The target is HigB from Desulfovibrionales, an mRNA interferase, or toxin that cleaves messenger RNA. Its binding site spans several strands and the neighbouring helices and loops, mixing aromatic and charged side chains.

Target sequence: MAGMNVLSRKTLNCYCEKYAEARGNLLAWYDLVSKKRYANHAELKKDFPSADHIGGTRYVFNIKGNNFRLIVWIRFEVGQMYVKWFGTHAEYDKIKAAEVPYDDPCH

The starting binder is a helical miniprotein of 76 residues: MLLSNKKFKEALKWLKEKAKELGVPEDERDEFAFPVIMEIEEGDINGMKKIFKSFGIKIDKETAKKLAEELLKRFQ

Computed backbone of the complex, before any changes:
Amino acid sequence: MAGMNVLSRKTLNCYCEKYAEARGNLLAWYDLVSKKRYANHAELKKDFPSADHIGGTRYVFNIKGNNFRLIVWIRFEVGQMYVKWFGTHAEYDKIKAAEVPYDDPCH
Amino acid sequence: MLLSNKKFKEALKWLKEKAKELGVPEDERDEFAFPVIMEIEEGDINGMKKIFKSFGIKIDKETAKKLAEELLKRFQ
Repeated sequence: MAGMNVLSRKTLNCYCEKYAEARGNLLAWYDLVSKKRYANHAELKKDFPSADHIGGTRYVFNIKGNNFRLIVWIRFEVGQMYVKWFGTHAEYDKIKAAEVPYDDPCH
Repeated sequence: MLLSNKKFKEALKWLKEKAKELGVPEDERDEFAFPVIMEIEEGDINGMKKIFKSFGIKIDKETAKKLAEELLKRFQ
């Protein structure tokens, strides 16, 4: 079985350009989740202990230690993830993670 | 609120046909339909409109609300 299908590659690439210091860490996250299939949050936490369920289908990951936050929509049974928002810890403190709208870093 | 996984798969297929009618290329339909359903599940009509706009499709609030209501009526 292939890993999780992570959308959108364009969105992810634009975040890597915007936050160059986190590029390697964000791509490492992408590589890991793309090679593993996770059935639920508990399985995900084995690889990402700091990953948290925000609510609904929203999950947050720490990227590059505590410096960055990645918000992802995840539907485990269909094996899909959608990159919703990525930013610094300081930026994350200024948003409501459960309500942050779709962000389009490529524009 | 959240669709079952079976109903989500059906809704995704249905919404990809709507994306086809709106002119979304086949290789972009998942990138369109998946987040649209997620915004519908969250009740975020403005979020739906932003996704439509990112694909070059302008949709007003009333039309987006009707689409969301139809999807939930069919699959919830």

All structures and outcomes here are a model's predictions, plausible but unverified by experiment. Each design mutates the reference, meaning the best binder so far.

## Design 1

Problem: Binder N46, in helix 3, has no steady target contact. Determine whether predicted binding rises after N46D.

Solution: No, it stays flat. Binder E31 gains a hydrogen bond to target S8, but D46 makes no lasting contact, so its charge probably matters little. The mutation is not kept.

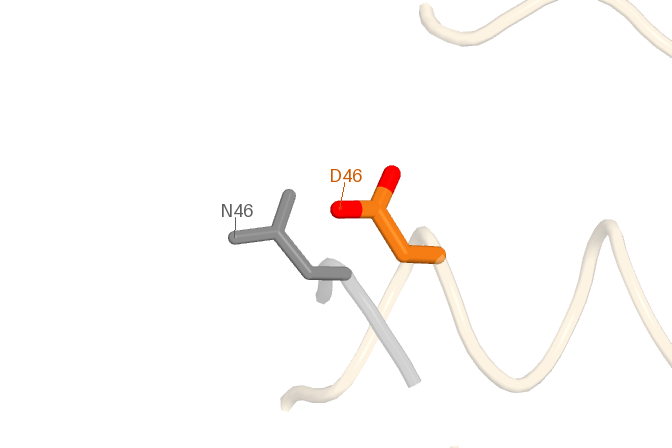
N46D, with the old side chain gray and the new orange; target residues, blue in these close-ups, are too distant to appear. Dashes in these pictures mark polar contacts in a single prediction; the text counts only contacts that most of the models share.

## Design 2

Problem: Binder G56 sits in a loop, off the interface. What would you expect if G56N were applied?

Solution: Expect roughly unchanged binding. N56 also stays clear of the target, though binder N5 gains a hydrogen bond to target R75. The reference stands.

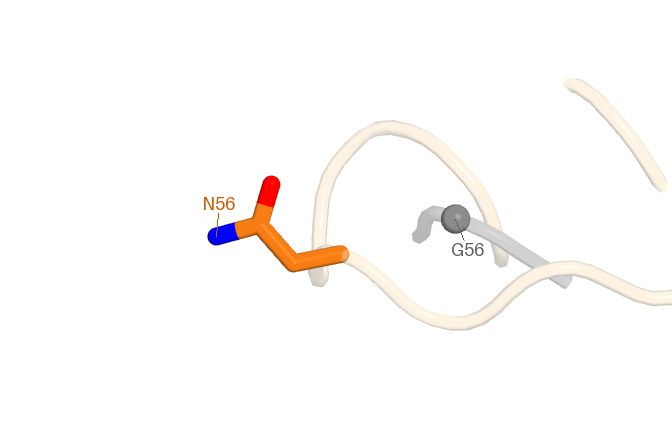
G56N, with no target residue near enough to draw.

## Design 3

Problem: Binder P35, in helix 2, rests against target W73 and Y82; F55, in helix 3, has no stable contact. Rank P35V with F55L against the reference: which is predicted to bind more strongly?

Solution: The variant appears stronger and becomes the reference. V35 retains Y82, while L55 grazes target S8. Binder E31 now reaches target L7 and hydrogen-bonds to Y82, which binder I51 also touches. The helices may settle better around Y82, but neither mutation can be credited alone.

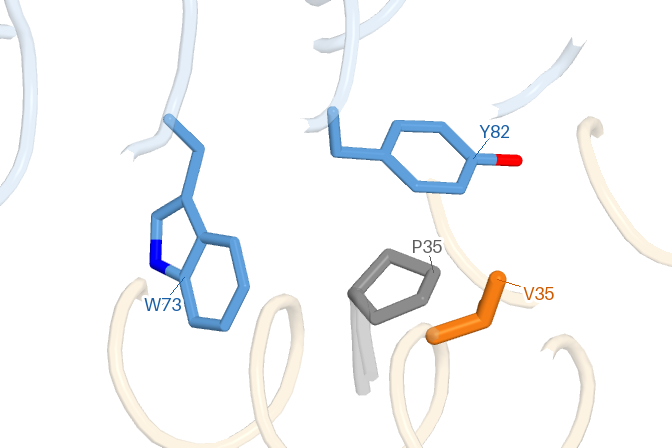
P35V beside target W73 and Y82.

## Design 4

Problem: Binder M38, in helix 2, lies against target W73, Y82 and K84. State whether M38P is predicted to be favourable or unfavourable for binding.

Solution: Strongly unfavourable in the model, which finds no reliable placement for the binder. Proline lacks methionine's reach and can bend a helix, which this sequence may not accommodate. The mutation is dropped.

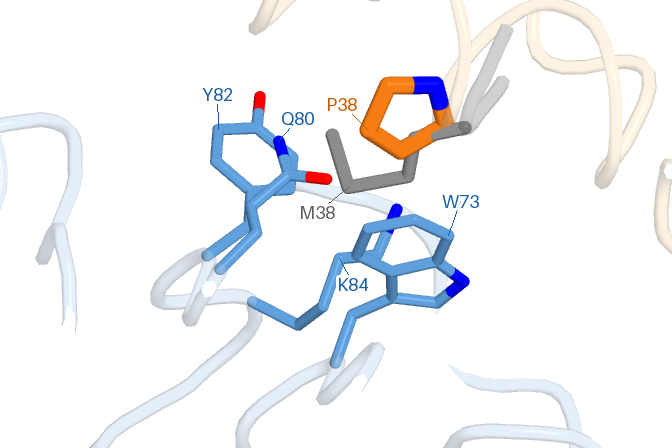
M38P with target W73, Q80, Y82 and K84.

## Design 5

Problem: The backbone of binder loop residue L3 hydrogen-bonds to target R75; I40, in helix 2, has no persistent contact. Is L3I with I40V predicted to improve on the reference?

Solution: Yes, a predicted improvement, and both are carried forward. I3 keeps the backbone bond, and V40 stays off the target. Binder M1 gains contact with R75, while binder L2 and K9 lose target T57 and V78, respectively. These shifts do not clearly explain the gain or assign it to either mutation.

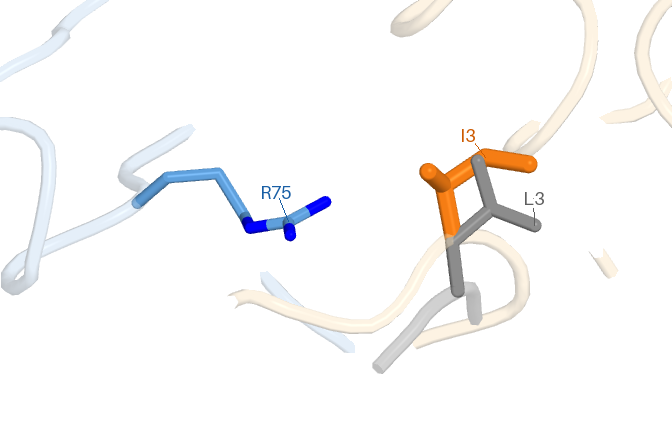
L3I beside target R75.

## Design 6

Problem: In the new reference, binder M38 still touches target W73, Y82 and K84. Determine whether predicted binding rises after M38P here.

Solution: Yes, it rises sharply, making this the reference. P38 nestles against W73 and Y82. Binder I37 gains W73, V35 gains target L7, and F8 trades target R75 for Q80, although binder E31 and I51 lose Y82. Proline's compact ring probably fits the aromatic surface well. Only L3I and I40V separate this design from design 4, so the benefit evidently depends on one or both.

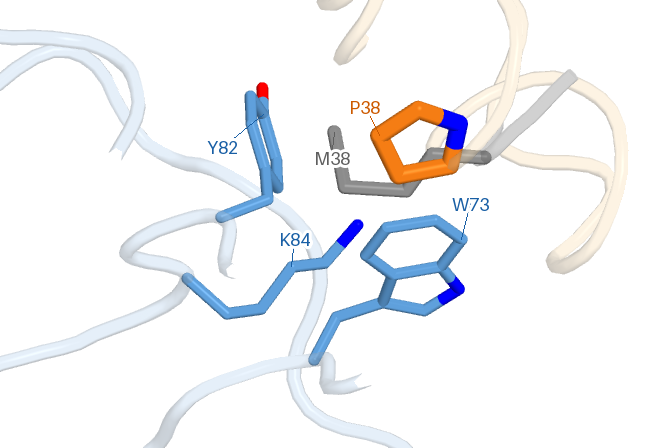
M38P with target W73, Y82 and K84.

## Design 7

Problem: Binder K6, in helix 1, makes no lasting target contact. What would you expect from K6E?

Solution: Expect much weaker binding, so K6 stays. E6 has no target partner either, yet binder F8 swaps target Q80 for R75, binder I37 loses target W73, and binder E41 loses its hydrogen bond to W73. A new backbone bond from binder F34 to Q80 does not compensate. Reversing the charge may disturb the helices indirectly.

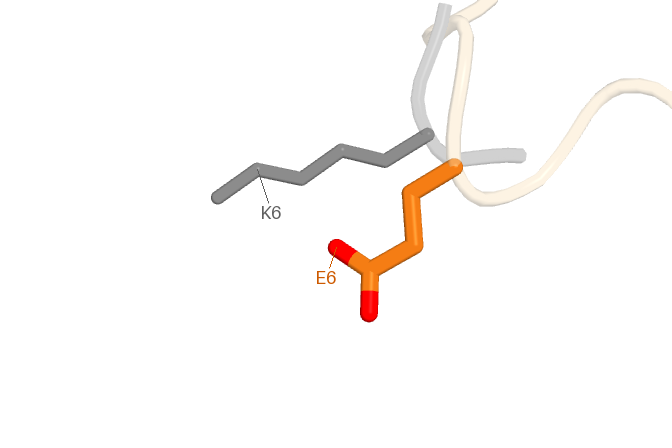
K6E, with no target residue within drawing range.

## Design 8

Problem: In binder helix 3, I51 contacts target Y102 and L55 brushes target S8. Rank I51V with L55I against the reference for predicted binding.

Solution: The reference is predicted to bind far more strongly and is retained. V51 loses Y102 and only skims target Y82, I55 loses S8, and binder E42 no longer lies against target K84. Valine may be too short to reach Y102, though L55I could share the blame.

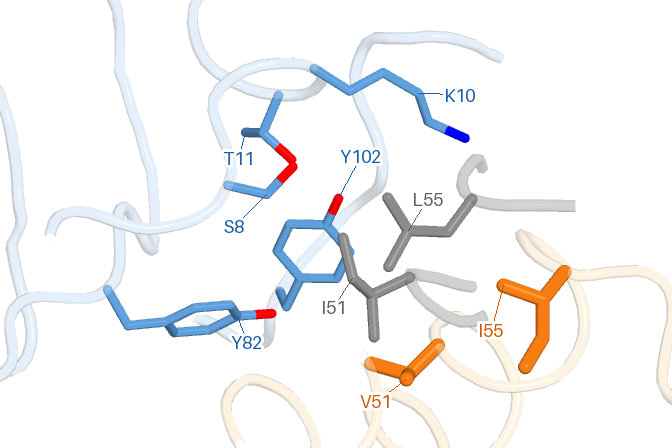
I51V and L55I with target S8, K10, T11, Y82 and Y102.

## Design 9

Problem: Binder P38 meets target W73 and Y82, and I51 meets target Y102. State whether P38N with I51D is favourable or unfavourable in the model.

Solution: Highly unfavourable, with no dependable predicted complex, so both are discarded. Each puts a polar group where a nonpolar one met aromatic rings, probably a costly exchange, but their effects cannot be separated.

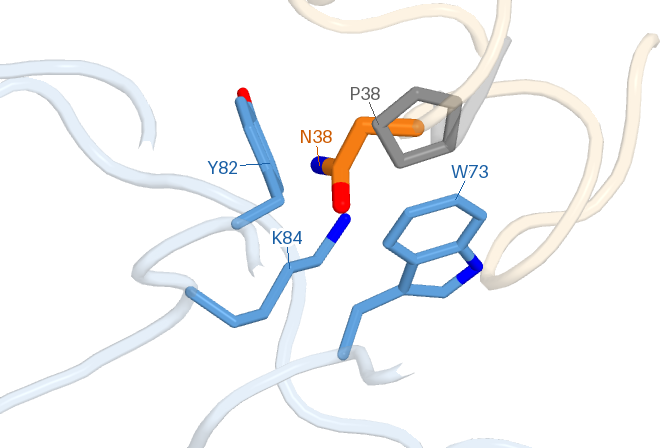
P38N laid onto the reference pose, with target W73, Y82 and K84.

## Design 10

Problem: Q76, the binder's last residue, lies off the interface. Is Q76R predicted to be an improvement on the reference?

Solution: No, the predictions are roughly equal. R76 finds no target partner for its charge, and the reference is unchanged.

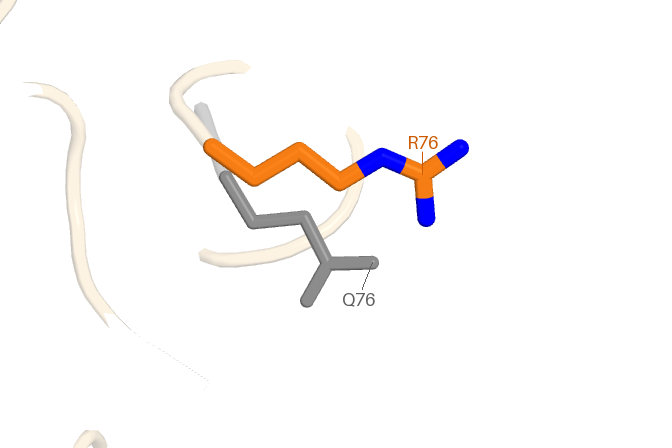
Q76R, with no target residue close enough to show.

## Design 11

Problem: Binder N46 still has no steady target contact. Determine whether N46D raises predicted binding in the present reference.

Solution: No, it stays flat again and is left out. D46 remains unengaged, suggesting that this position tolerates either an amide or an acid.

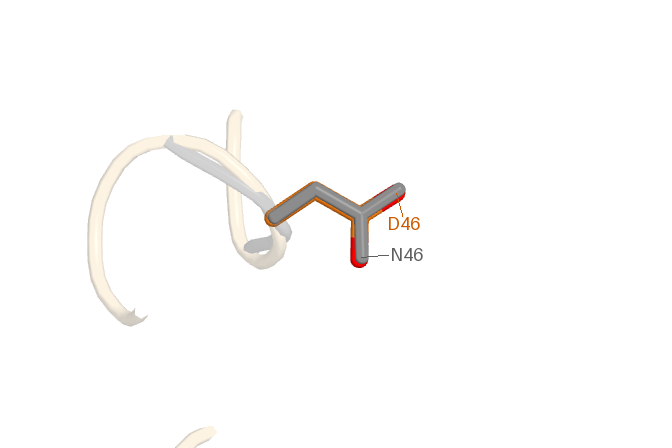
N46D, with no target residue nearby to draw.

## Design 12

Problem: Neither binder K6 nor G56 holds a target contact. What would you expect from K6E and G56N together?

Solution: Expect far weaker binding; neither is kept. Both new residues stay off the target, while binder F8 gains target R75 and binder E42 loses its packing against target K84. K6E is the likelier cause, since it does similar harm alone, whereas G56N looks neutral in the starting binder.

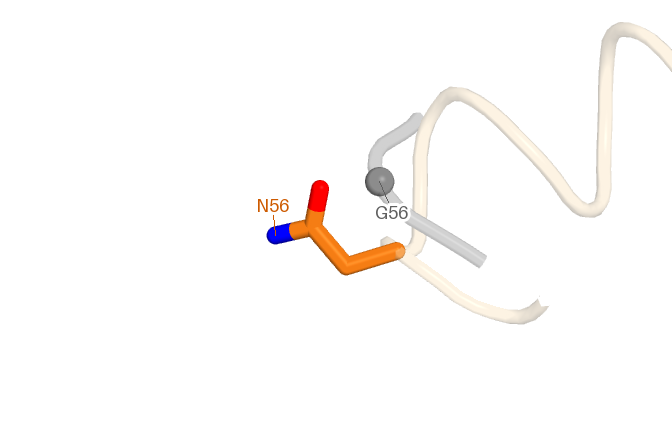
G56N, with the old binder laid onto the new pose and no target residue close enough to draw.

## Design 13

Problem: Binder N5, in helix 1, hydrogen-bonds to target R75 and E77 and rests against E77. Rank N5M against the reference for predicted binding.

Solution: The reference appears much stronger and stays. M5 touches target E77 and V78 but forms neither hydrogen bond. Asparagine's amide can both donate and accept such bonds, and nonpolar contact seems a poor substitute beside these charged residues.

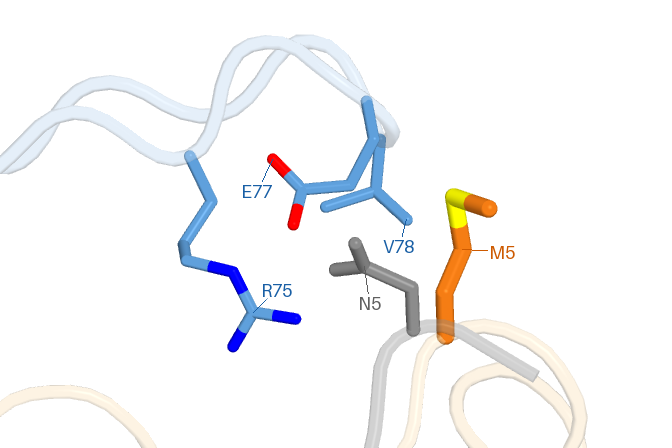
N5M with target R75, E77 and V78.

## Design 14

Problem: In binder helix 2, F34 lies against target L7 and Q80, and P38 against target W73 and Y82. State whether F34Y with P38K is predicted to be favourable or unfavourable.

Solution: Very unfavourable; the model cannot dock the variant with confidence, and it is set aside. Lysine brings length and positive charge near target K84, while tyrosine adds a hydroxyl that may lack room. Either could be responsible.

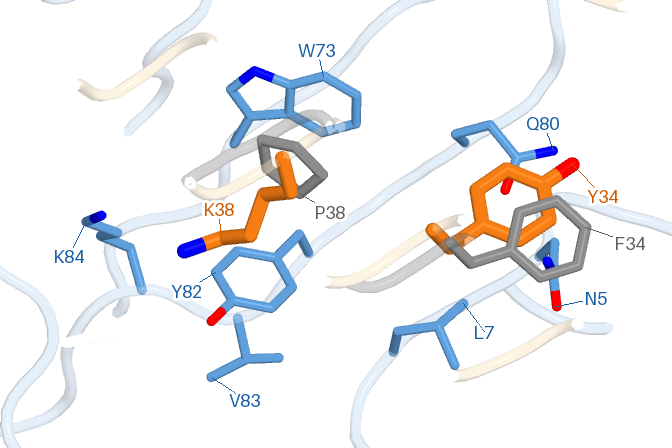
F34Y and P38K laid onto the reference pose, with target residues including L7, W73, Q80, Y82 and K84.

## Design 15

Problem: Binder P38 touches target W73 and Y82. Binder K50, in helix 3, touches target Y102 and forms a salt bridge with target D103. Is P38I with K50N predicted to improve on the reference?

Solution: No, a large predicted step backward, so neither is adopted. I38 retains both aromatic partners; N50 touches target Y102 and D104 but loses the salt bridge. Binder F8, V35 and I37 lose target Q80, L7 and W73, respectively. Lost charge pairing and altered packing may both contribute.

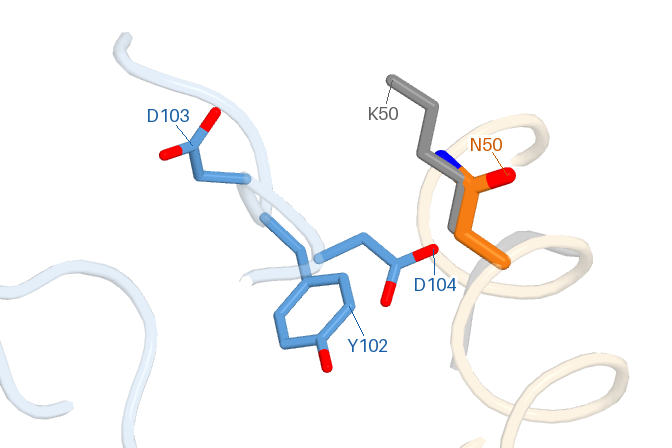
K50N with target Y102, D103 and D104.

## Design 16

Problem: Binder P38 sits against target W73 and Y82. Determine whether predicted binding rises after P38I alone.

Solution: No, it falls steeply, and P38 stays. I38 still touches both rings, but binder V35 loses target L7 and Y82, and binder F8 moves from target Q80 to R75. P38I thus does great harm without K50N. Being nonpolar seems insufficient: proline's shape or backbone constraint probably positions its neighbours.

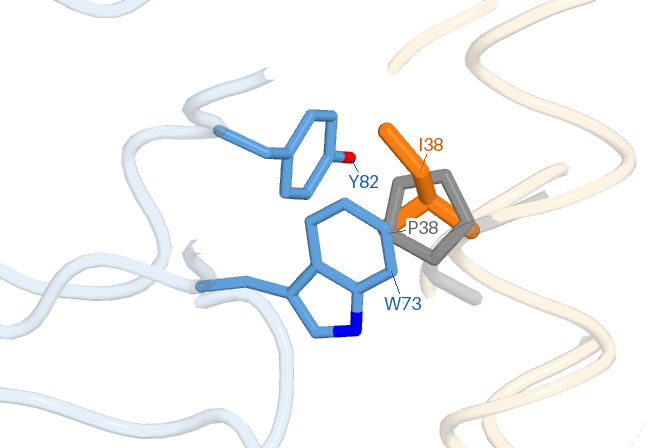
P38I beside target W73 and Y82.

## Design 17

Problem: Binder N5 hydrogen-bonds to target R75 and E77, and I51 contacts target Y102. What would you expect from N5Y with I51F?

Solution: Expect much weaker binding, with no trustworthy bound arrangement; both are rejected. Tyrosine probably cannot reproduce asparagine's hydrogen bonds, and phenylalanine may crowd Y102, but neither is tested alone.

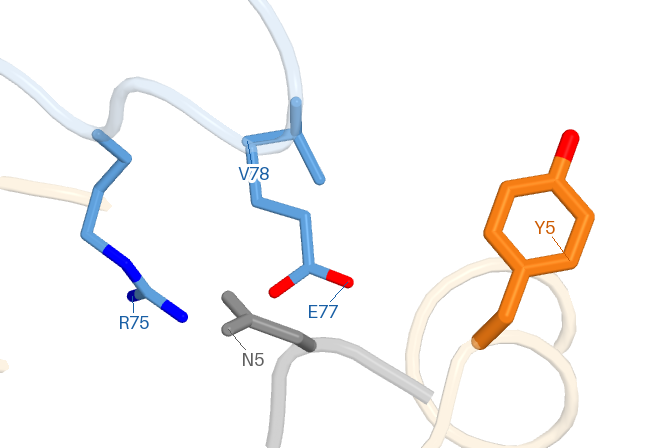
N5Y laid onto the reference pose, with target R75, E77 and V78.

## The best design and what the target wants

Design 6 is the best overall, carrying L3I, P35V, M38P, I40V and F55L. It has a confidently modelled interface and is predicted to bind far better than the starting binder.

Final sequence: MLISNKKFKEALKWLKEKAKELGVPEDERDEFAFVVIPEVEEGDINGMKKIFKSLGIKIDKETAKKLAEELLKRFQ

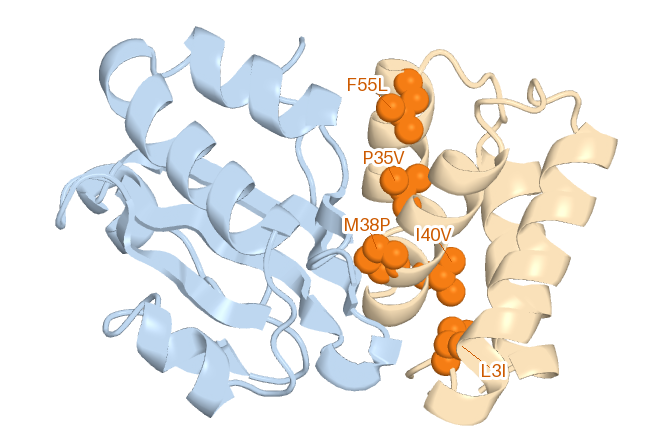
The final complex, with the target pale blue, the binder pale orange and side chains that differ from the start as orange spheres.

The predictions favour a close nonpolar fit over target L7, W73 and Y82, supplied by binder F34, V35, I37 and P38, with binder F8 covering target V78 and Q80. Proline is the best residue tried at binder position 38, but only once L3I and I40V are present.

Around this centre, they favour matched polar groups. Binder N5 hydrogen-bonds to target R75 and E77, and the backbone of binder I3 also holds R75. Acidic binder residues meet the target's basic ones: E41 pairs with R75, E42 with R58, and E39, E42 and D44 with K84. Binder K50 pairs with target D103 and joins binder I51 against target Y102.

The predictions argue against glutamate at binder position 6, bulky replacements for N5, and isoleucine in place of P38. They also favour keeping I51, although its replacements are tested only alongside other mutations. The substitutions tried alone at binder positions 46, 56 and 76 make little predicted difference.